Tuning an antibody Fv against a Bacteroidota cytochrome c

This site on a Bacteroidota cytochrome c posed a problem of polar recognition. It consisted mostly of loops, with charged side chains, amides and backbone groups that a binder must compensate for any water it displaces. All structures and outcomes below were computed, and none was tested at the bench.

Target: MAFACGGRAENNKPVDSSPKFTQYYNQGEQLYQKYCSNCHQKDGAGLGRVYPPLNVSDYMDNHFNDVICLMRNGKKGELTVNNVNFHQPMPGIPALTDLEIAEIATYIYNTWSHQRGIVEVKEASMILNACPPSE

Starting Fv: VH: QVQLVQSGAEVKKPGSSVKVSCKASGYTSTSRAANWVRQAPGQGLEWMGRIFPHSDNTDYNGKFKGRVTITADKSTSTAYMELSSLRSEDTAVYYCARNDVNRPYIAYWGQGTLVTVSS VL: DIVMTQTPLSLPVTPGEPASISCRSSKSVYRGGGIHLLYWYLQKPGQSPQLLIYQASTRASGVPDRFSGSGSGTDFTLKISRVEAEDVGVYYCAQSVEVPQTFGGGTKVEIK

Predicted starting complex, target first:
Amino acid sequence: MAFACGGRAENNKPVDSSPKFTQYYNQGEQLYQKYCSNCHQKDGAGLGRVYPPLNVSDYMDNHFNDVICLMRNGKKGELTVNNVNFHQPMPGIPALTDLEIAEIATYIYNTWSHQRGIVEVKEASMILNACPPSE
Amino acid sequence: QVQLVQSGAEVKKPGSSVKVSCKASGYTSTSRAANWVRQAPGQGLEWMGRIFPHSDNTDYNGKFKGRVTITADKSTSTAYMELSSLRSEDTAVYYCARNDVNRPYIAYWGQGTLVTVSS
Amino acid sequence: DIVMTQTPLSLPVTPGEPASISCRSSKSVYRGGGIHLLYWYLQKPGQSPQLLIYQASTRASGVPDRFSGSGSGTDFTLKISRVEAEDVGVYYCAQSVEVPQTFGGGTKVEIK
Repeated sequence: MAFACGGRAENNKPVDSSPKFTQYYNQGEQLYQKYCSNCHQKDGAGLGRVYPPLNVSDYMDNHFNDVICLMRNGKKGELTVNNVNFHQPMPGIPALTDLEIAEIATYIYNTWSHQRGIVEVKEASMILNACPPSE
Repeated sequence: QVQLVQSGAEVKKPGSSVKVSCKASGYTSTSRAANWVRQAPGQGLEWMGRIFPHSDNTDYNGKFKGRVTITADKSTSTAYMELSSLRSEDTAVYYCARNDVNRPYIAYWGQGTLVTVSS
Repeated sequence: DIVMTQTPLSLPVTPGEPASISCRSSKSVYRGGGIHLLYWYLQKPGQSPQLLIYQASTRASGVPDRFSGSGSGTDFTLKISRVEAEDVGVYYCAQSVEVPQTFGGGTKVEIK
């Protein structure tokens, strides 16, 4: 019988990564737990038809810049993820700094089914400066 | 469709270096890691390393002990692998390979480049 | 490094018959969220490898439904329900849960 062993979580973290990636990823995980997991859940599965999944998400694959923008600005209106329609507004979190958004993005884009590599604060800032006005 | 086209076959002396190129065409995103995988004659597949082109971050297989350098040129959509201090055991077909977008797995493979190391 | 062990090493088959290939990893390839970072590749004679199955059980685009993957944790199986002549080649399992990415030793499927 194979179990998860000792004090290690079942989720494998990226290994042999640069110190900068590791710092972003670990901080991003803490920020995700604080700001995101109540809705999107710790495993990123979302909740039924109310909160979309992140762990496998065609929206995250196809709309990277929008994901960065909606962390600050939120999202209203209908959203389709994996052919499921979601109507619940996502609140923005204007208190998050550009760095913290980059850290959350590094975490969610390198956990579960994803591996994008680091999302650096410079990249996140460029995207955030070009976000459409919030609705 | 994504296509990966590699530079041609090379014959090298032991102790020299080789640099293999791989140009991507079709729709490609900088979020697709570029990998190098080799296959010695009659043998299996051996992952050498990867680069994330948007950040230039690299990961290497420690078996090569720093002999491998992987780089990317985003302006030409080209990845490179340089293997130094060549040995006869480095005779292999070298594949470039690209991940699917935002994924940790290789989805696209180049045609391969034969590197022969002989005295 | 995660060692990927495939059995059998050679698998002669009669066309139309089923085939089954086992892959065992020395460490769990589970990433969380129901996701296993386990992949299957086919290298046909004289060709580059091609992706067949990702995330243990999902067929890549264009792969016929006679190919199926299953398993979890450390123990995975690729099945071909009815082998066709075009299915000959070497099959590799692979993991990408940690660096270095590693491949199984391969299973050569051939027509007997």

H: and L: mark the antibody's heavy and light chains, and target residues have no prefix. Numbering is sequential along each chain. Each mutant was made from the running best, initially the starting Fv, and compared with it.

1. H:F52I + L:R31A replaced a ring lying against Q115, R116 and G117, and an arginine that touched W112 and hydrogen-bonded to the N110 and H114 backbone. The mutant greatly underperformed in silico. No reliable pose emerged, so lost packing and hydrogen bonds were only plausible causes.

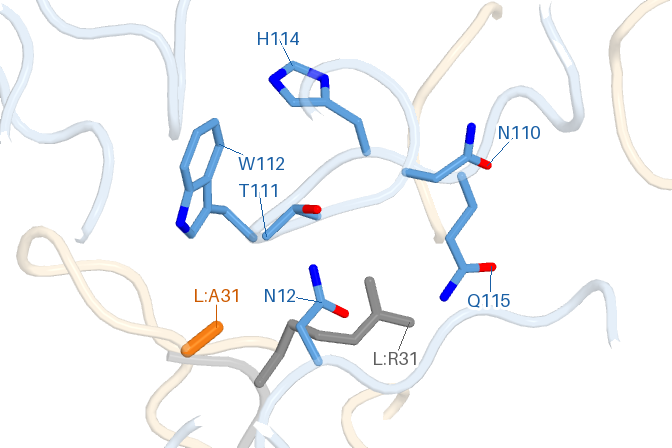
L:R31A near N110, W112 and H114, with the old side chain gray, the new one orange and target residues blue. The close-ups each come from a single predicted structure, whose polar contacts are dashed; the text follows the consensus of the predictions, so the two can differ.

2. H:F52I + L:Y30R changed the same ring along with a tyrosine whose backbone bonded to N12. This pair also underperformed by a wide margin and could not be placed with confidence. Suspicion fell on the shared H:F52I, although neither mutant isolated it.

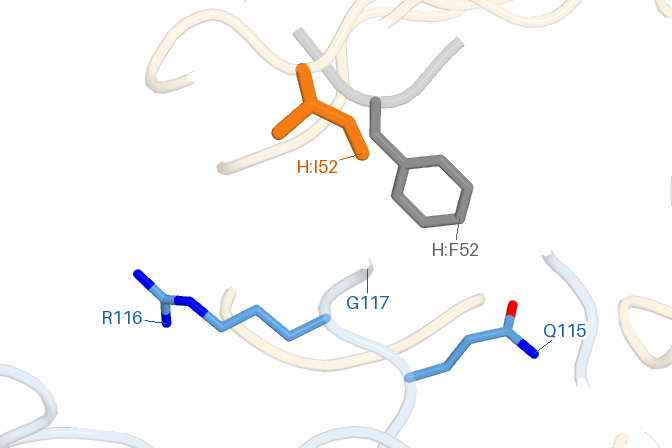
H:F52I beside Q115, R116 and G117.

3. H:S31D + L:V29A altered a CDR-H1 serine resting on R116 and a CDR-L1 valine grazing N12. The mutant outperformed the start in silico and became the running best. H:D31 formed a salt bridge with R116, H:H54 and H:R103 gained bonds to the target backbone, and L:A29 made no lasting contact. Charge pairing was the likeliest explanation.

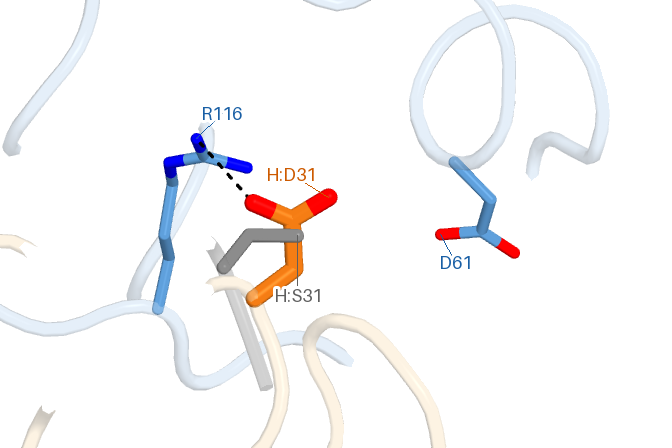
H:S31D with D61 and R116.

4. H:D100E + H:A107L enlarged two CDR-H3 residues that lacked stable target contacts. The pair outperformed the running best and was carried forward. Neither new side chain engaged the target, though H:N57 now met I118 and L:R31 reached N12 and P14. Direct contacts did not explain the gain, which may have reflected loop shape.

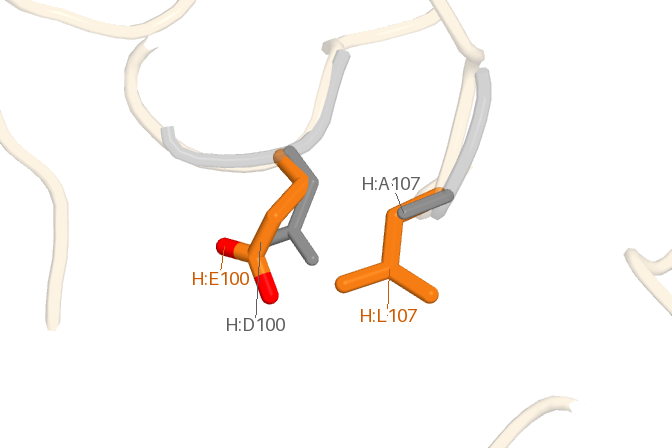
H:D100E + H:A107L, with no target residue near enough to draw.

5. H:D59Y + L:G33T replaced an aspartate near the like-charged D16 and a glycine skimming D43, N55 and W112. The result was about level with the running best, which stayed. H:Y59 hydrogen-bonded to D16 and L:T33 leaned on D43, but losses elsewhere, including the bond from H:R50 to Q115, may have offset these gains.

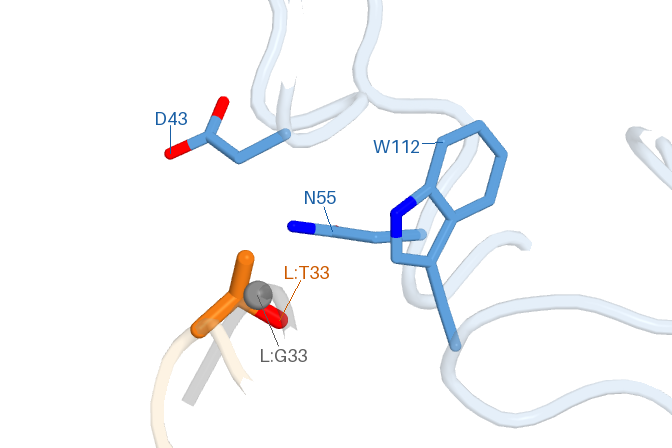
L:G33T among D43, N55 and W112.

6. H:R50M + H:S55R changed two CDR-H2 residues, the arginine bonded to Q115 and a serine just reaching I118 and E120. In silico, the mutant underperformed. H:R55 made salt bridges with E120 and E123, but H:M50 could not keep the Q115 bond, and H:D31 lost its bridge to R116. The new ion pairs apparently did not repay those losses.

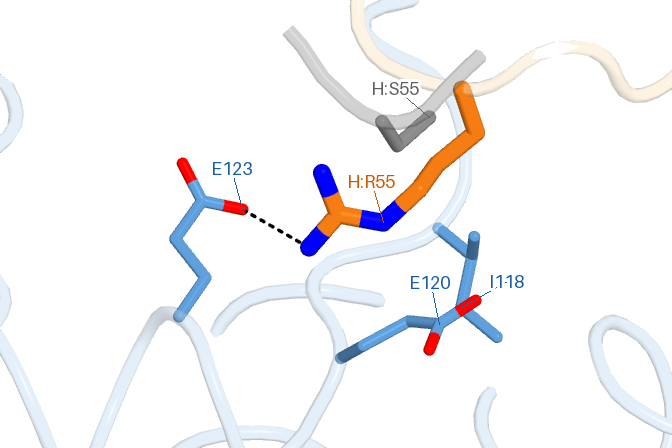
H:S55R with I118, E120 and E123.

7. H:R50S + H:P104Q replaced two partners of Q115, the bonding arginine and a CDR-H3 proline nestled against it. The mutant underperformed severely. Its pose was too uncertain to read, though losing proline's rigidity might have loosened the loop.

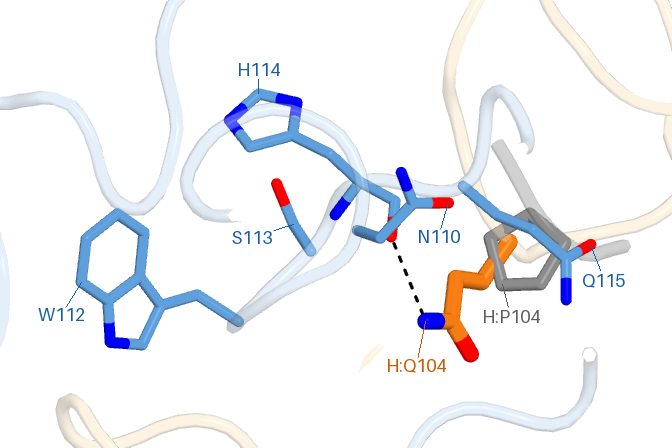
H:P104Q near S113, H114 and Q115.

8. H:D31I + L:S96D exchanged the aspartate paired with R116 and a CDR-L3 serine brushing Q115. It underperformed the running best by far, with no dependable pose. Isoleucine cannot form a salt bridge, and burying a new carboxylate near Q115 could have added a cost.

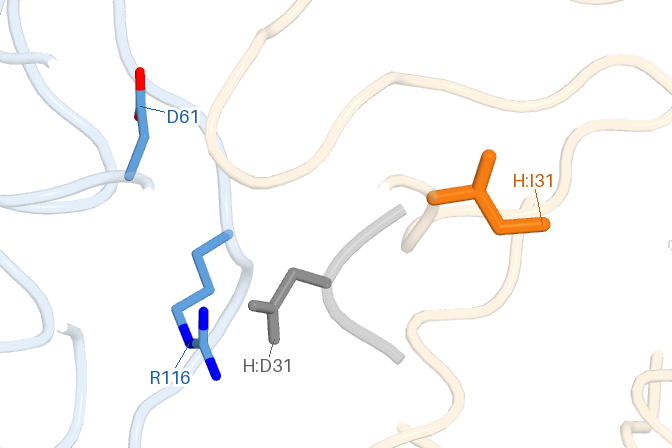
H:D31I laid onto the earlier design's pose, with D61 and R116.

9. H:R50L + L:R31L replaced the arginine bonded to Q115 and another that bonded to the N12 and N110 backbone while touching P14, T111 and W112. The mutant strongly underperformed in silico. H:L50 settled against V15, and L:L31 against N12 and W112, suggesting that nonpolar packing could not stand in for the arginines' hydrogen bonds.

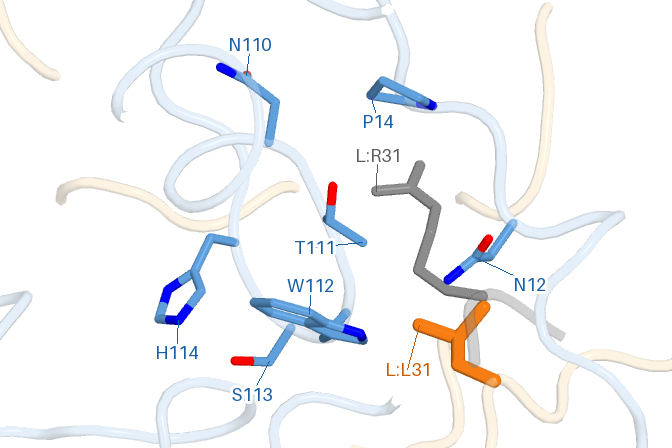
L:R31L with N12, P14, N110 and W112.

10. H:P104H + L:S96K changed the proline against Q115 and the serine at its fringe. This combination underperformed. L:K96 hydrogen-bonded to Q115 and H:H104 rested on S113, but H:R103 lost its backbone pairing with Q115. Proline may have held CDR-H3 in the shape that pairing required.

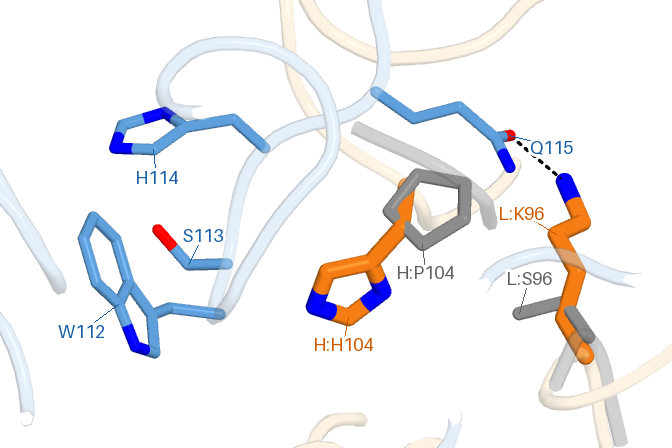
H:P104H + L:S96K beside W112, S113, H114 and Q115.

11. H:F52I + L:E98Y altered the ring over Q115 to G117 and a CDR-L3 glutamate lying on V15. The mutant underperformed heavily. The pose shifted, H:I52 scarcely reached R116 and G117, and L:Y98 found no stable partner. Every H:F52I mutant had now fared poorly, suggesting that this stretch needed a flat ring.

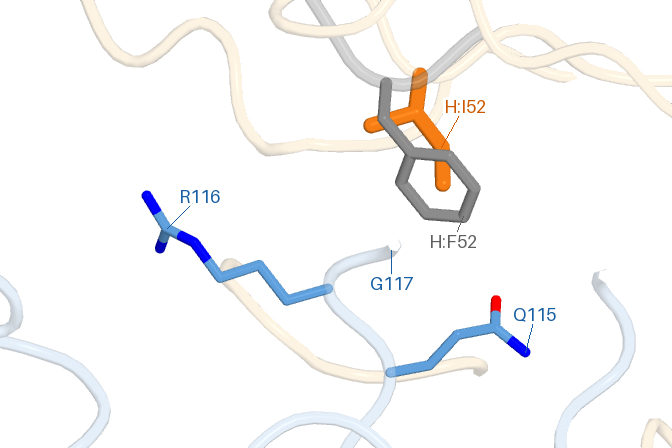
H:F52I with Q115, R116 and G117.

12. H:R50G + L:I35L replaced the arginine bonded to Q115 and an isoleucine against W112 and S113. Relative to the running best, it underperformed. L:L35 kept those contacts and added V56, while H:G50 lost touch with the target and H:D31 and H:H54 lost bonds to R116. Removing the arginine probably unsettled its neighbours.

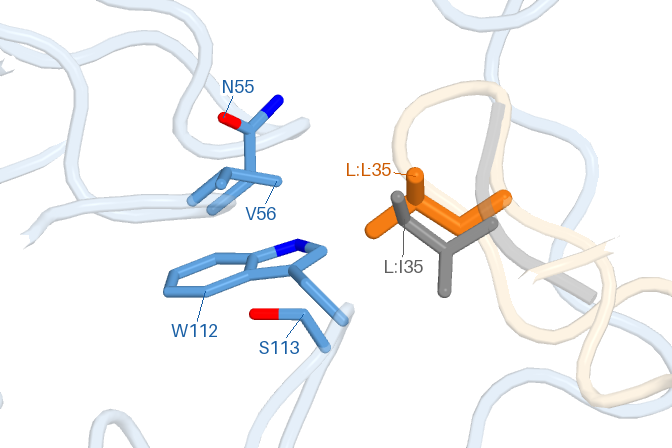
L:I35L among N55, V56, W112 and S113.

13. H:V101K + L:V99I changed a CDR-H3 valine grazing D61 and a CDR-L3 valine whose backbone paired with that of V15. The mutant outperformed in silico and became the running best. Both new residues touched the target only lightly, but H:N102 gained a bond to the D61 backbone and H:R103 packed against D61. A positive charge near this acidic residue may have helped.

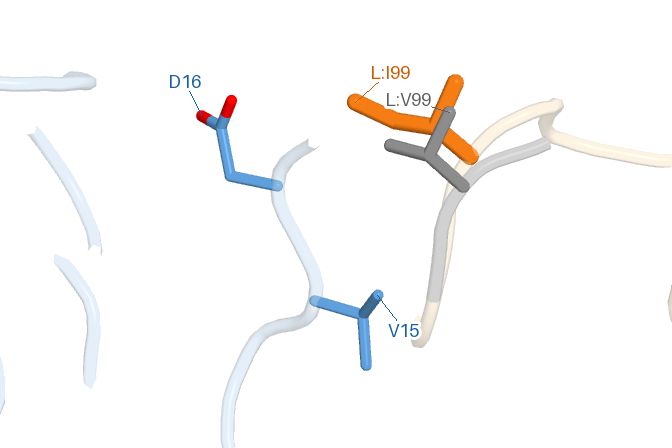
L:V99I beside V15 and D16.

14. H:R50N + L:R31I replaced the arginine bonded to Q115 and the one touching P14, W112 and the N110 backbone. The pair underperformed by a large margin. H:N50 only brushed V15, L:I31 lay against N12 and W112, and H:H54 lost bonds to R116 and E123. Shorter side chains apparently could not sustain the polar network.

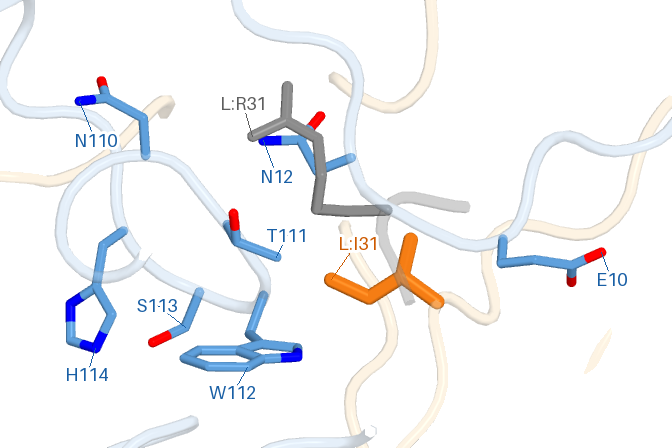
L:R31I with N12, N110 and W112.

15. H:K101L + L:G33L changed the lysine near D61 and N62 and the glycine skimming D43, N55 and W112. In silico it underperformed. H:L101 remained peripheral, while L:L33 packed against the glycine's neighbours. The contacts offered no clear cause, though lost charge or buried polar groups were possibilities.

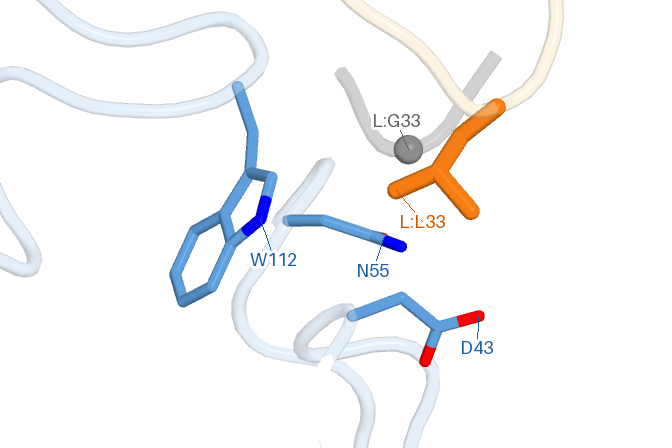
L:G33L among D43, N55 and W112.

16. H:F52Y + L:G33S altered the ring over Q115 to G117 and the same CDR-L1 glycine. The mutant outperformed the running best and replaced it. H:Y52 kept its packing on R116 and G117 and hydrogen-bonded to Q115, which H:R50 released, while L:S33 bonded to the D43 backbone. Either hydroxyl, or both, may have helped by satisfying a polar group with little added bulk.

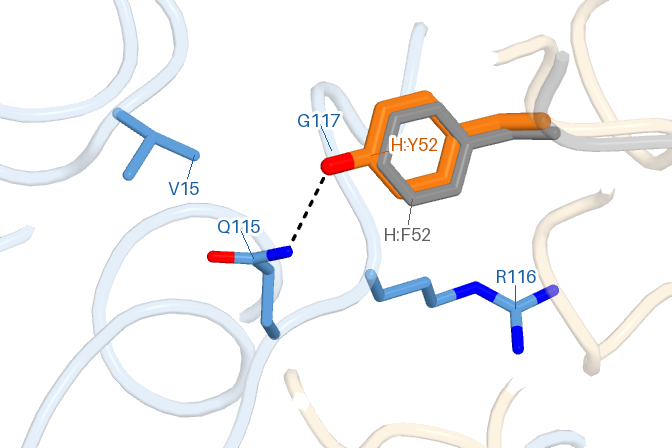
H:F52Y with V15, Q115, R116 and G117.

17. H:D31G + L:S28R replaced the aspartate bridged to R116 and a CDR-L1 serine grazing N12. The mutant greatly underperformed in silico. L:R28 formed a salt bridge with E10, but H:G31 hardly reached R116 and H:H54 lost its bond to that residue's backbone. An ion pair at E10 seemed a poor exchange for one at R116.

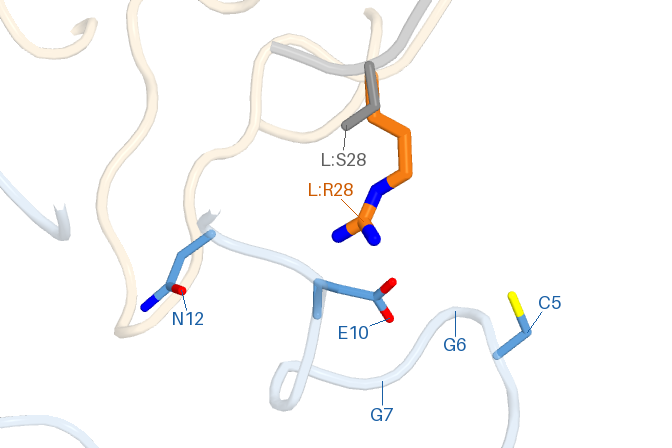
L:S28R near G7, E10 and N12.

The overall best was mutant 16, which far outperformed the start in silico and had a confidently predicted interface. It carried H:S31D + H:F52Y + H:D100E + H:V101K + H:A107L + L:V29A + L:G33S + L:V99I.

Final Fv: VH: QVQLVQSGAEVKKPGSSVKVSCKASGYTSTDRAANWVRQAPGQGLEWMGRIYPHSDNTDYNGKFKGRVTITADKSTSTAYMELSSLRSEDTAVYYCARNEKNRPYILYWGQGTLVTVSS VL: DIVMTQTPLSLPVTPGEPASISCRSSKSAYRGSGIHLLYWYLQKPGQSPQLLIYQASTRASGVPDRFSGSGSGTDFTLKISRVEAEDVGVYYCAQSVEIPQTFGGGTKVEIK

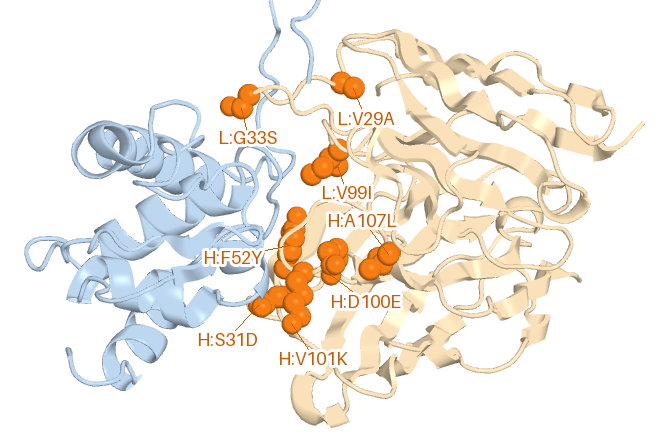
The final complex, with the target pale blue, the binder pale orange and side chains that differ from the start as orange spheres.

The predictions favored a binder built around the target loop from N110 to I118, although paired substitutions left individual contributions uncertain. On the heavy chain, that meant an acid at H:31 facing R116, an aromatic ring at H:52, preferably tyrosine, and H:H54 bonding to R116 and E123. H:N102 and H:R103 held D61 and the Q115 backbone, with proline beside them at H:104. Arginine was favored at H:50, since every mutant replacing it underperformed, even though its Q115 bond was absent from the final model.

On the light chain, the predictions favored arginine at L:31 to bond with the target backbone, a small polar residue at L:33 near D43, and an aliphatic side chain at L:35 against W112. They disfavored replacing the interface arginines with nonpolar residues, putting isoleucine at H:52, and gaining outlying salt bridges at the expense of contacts with Q115 and R116.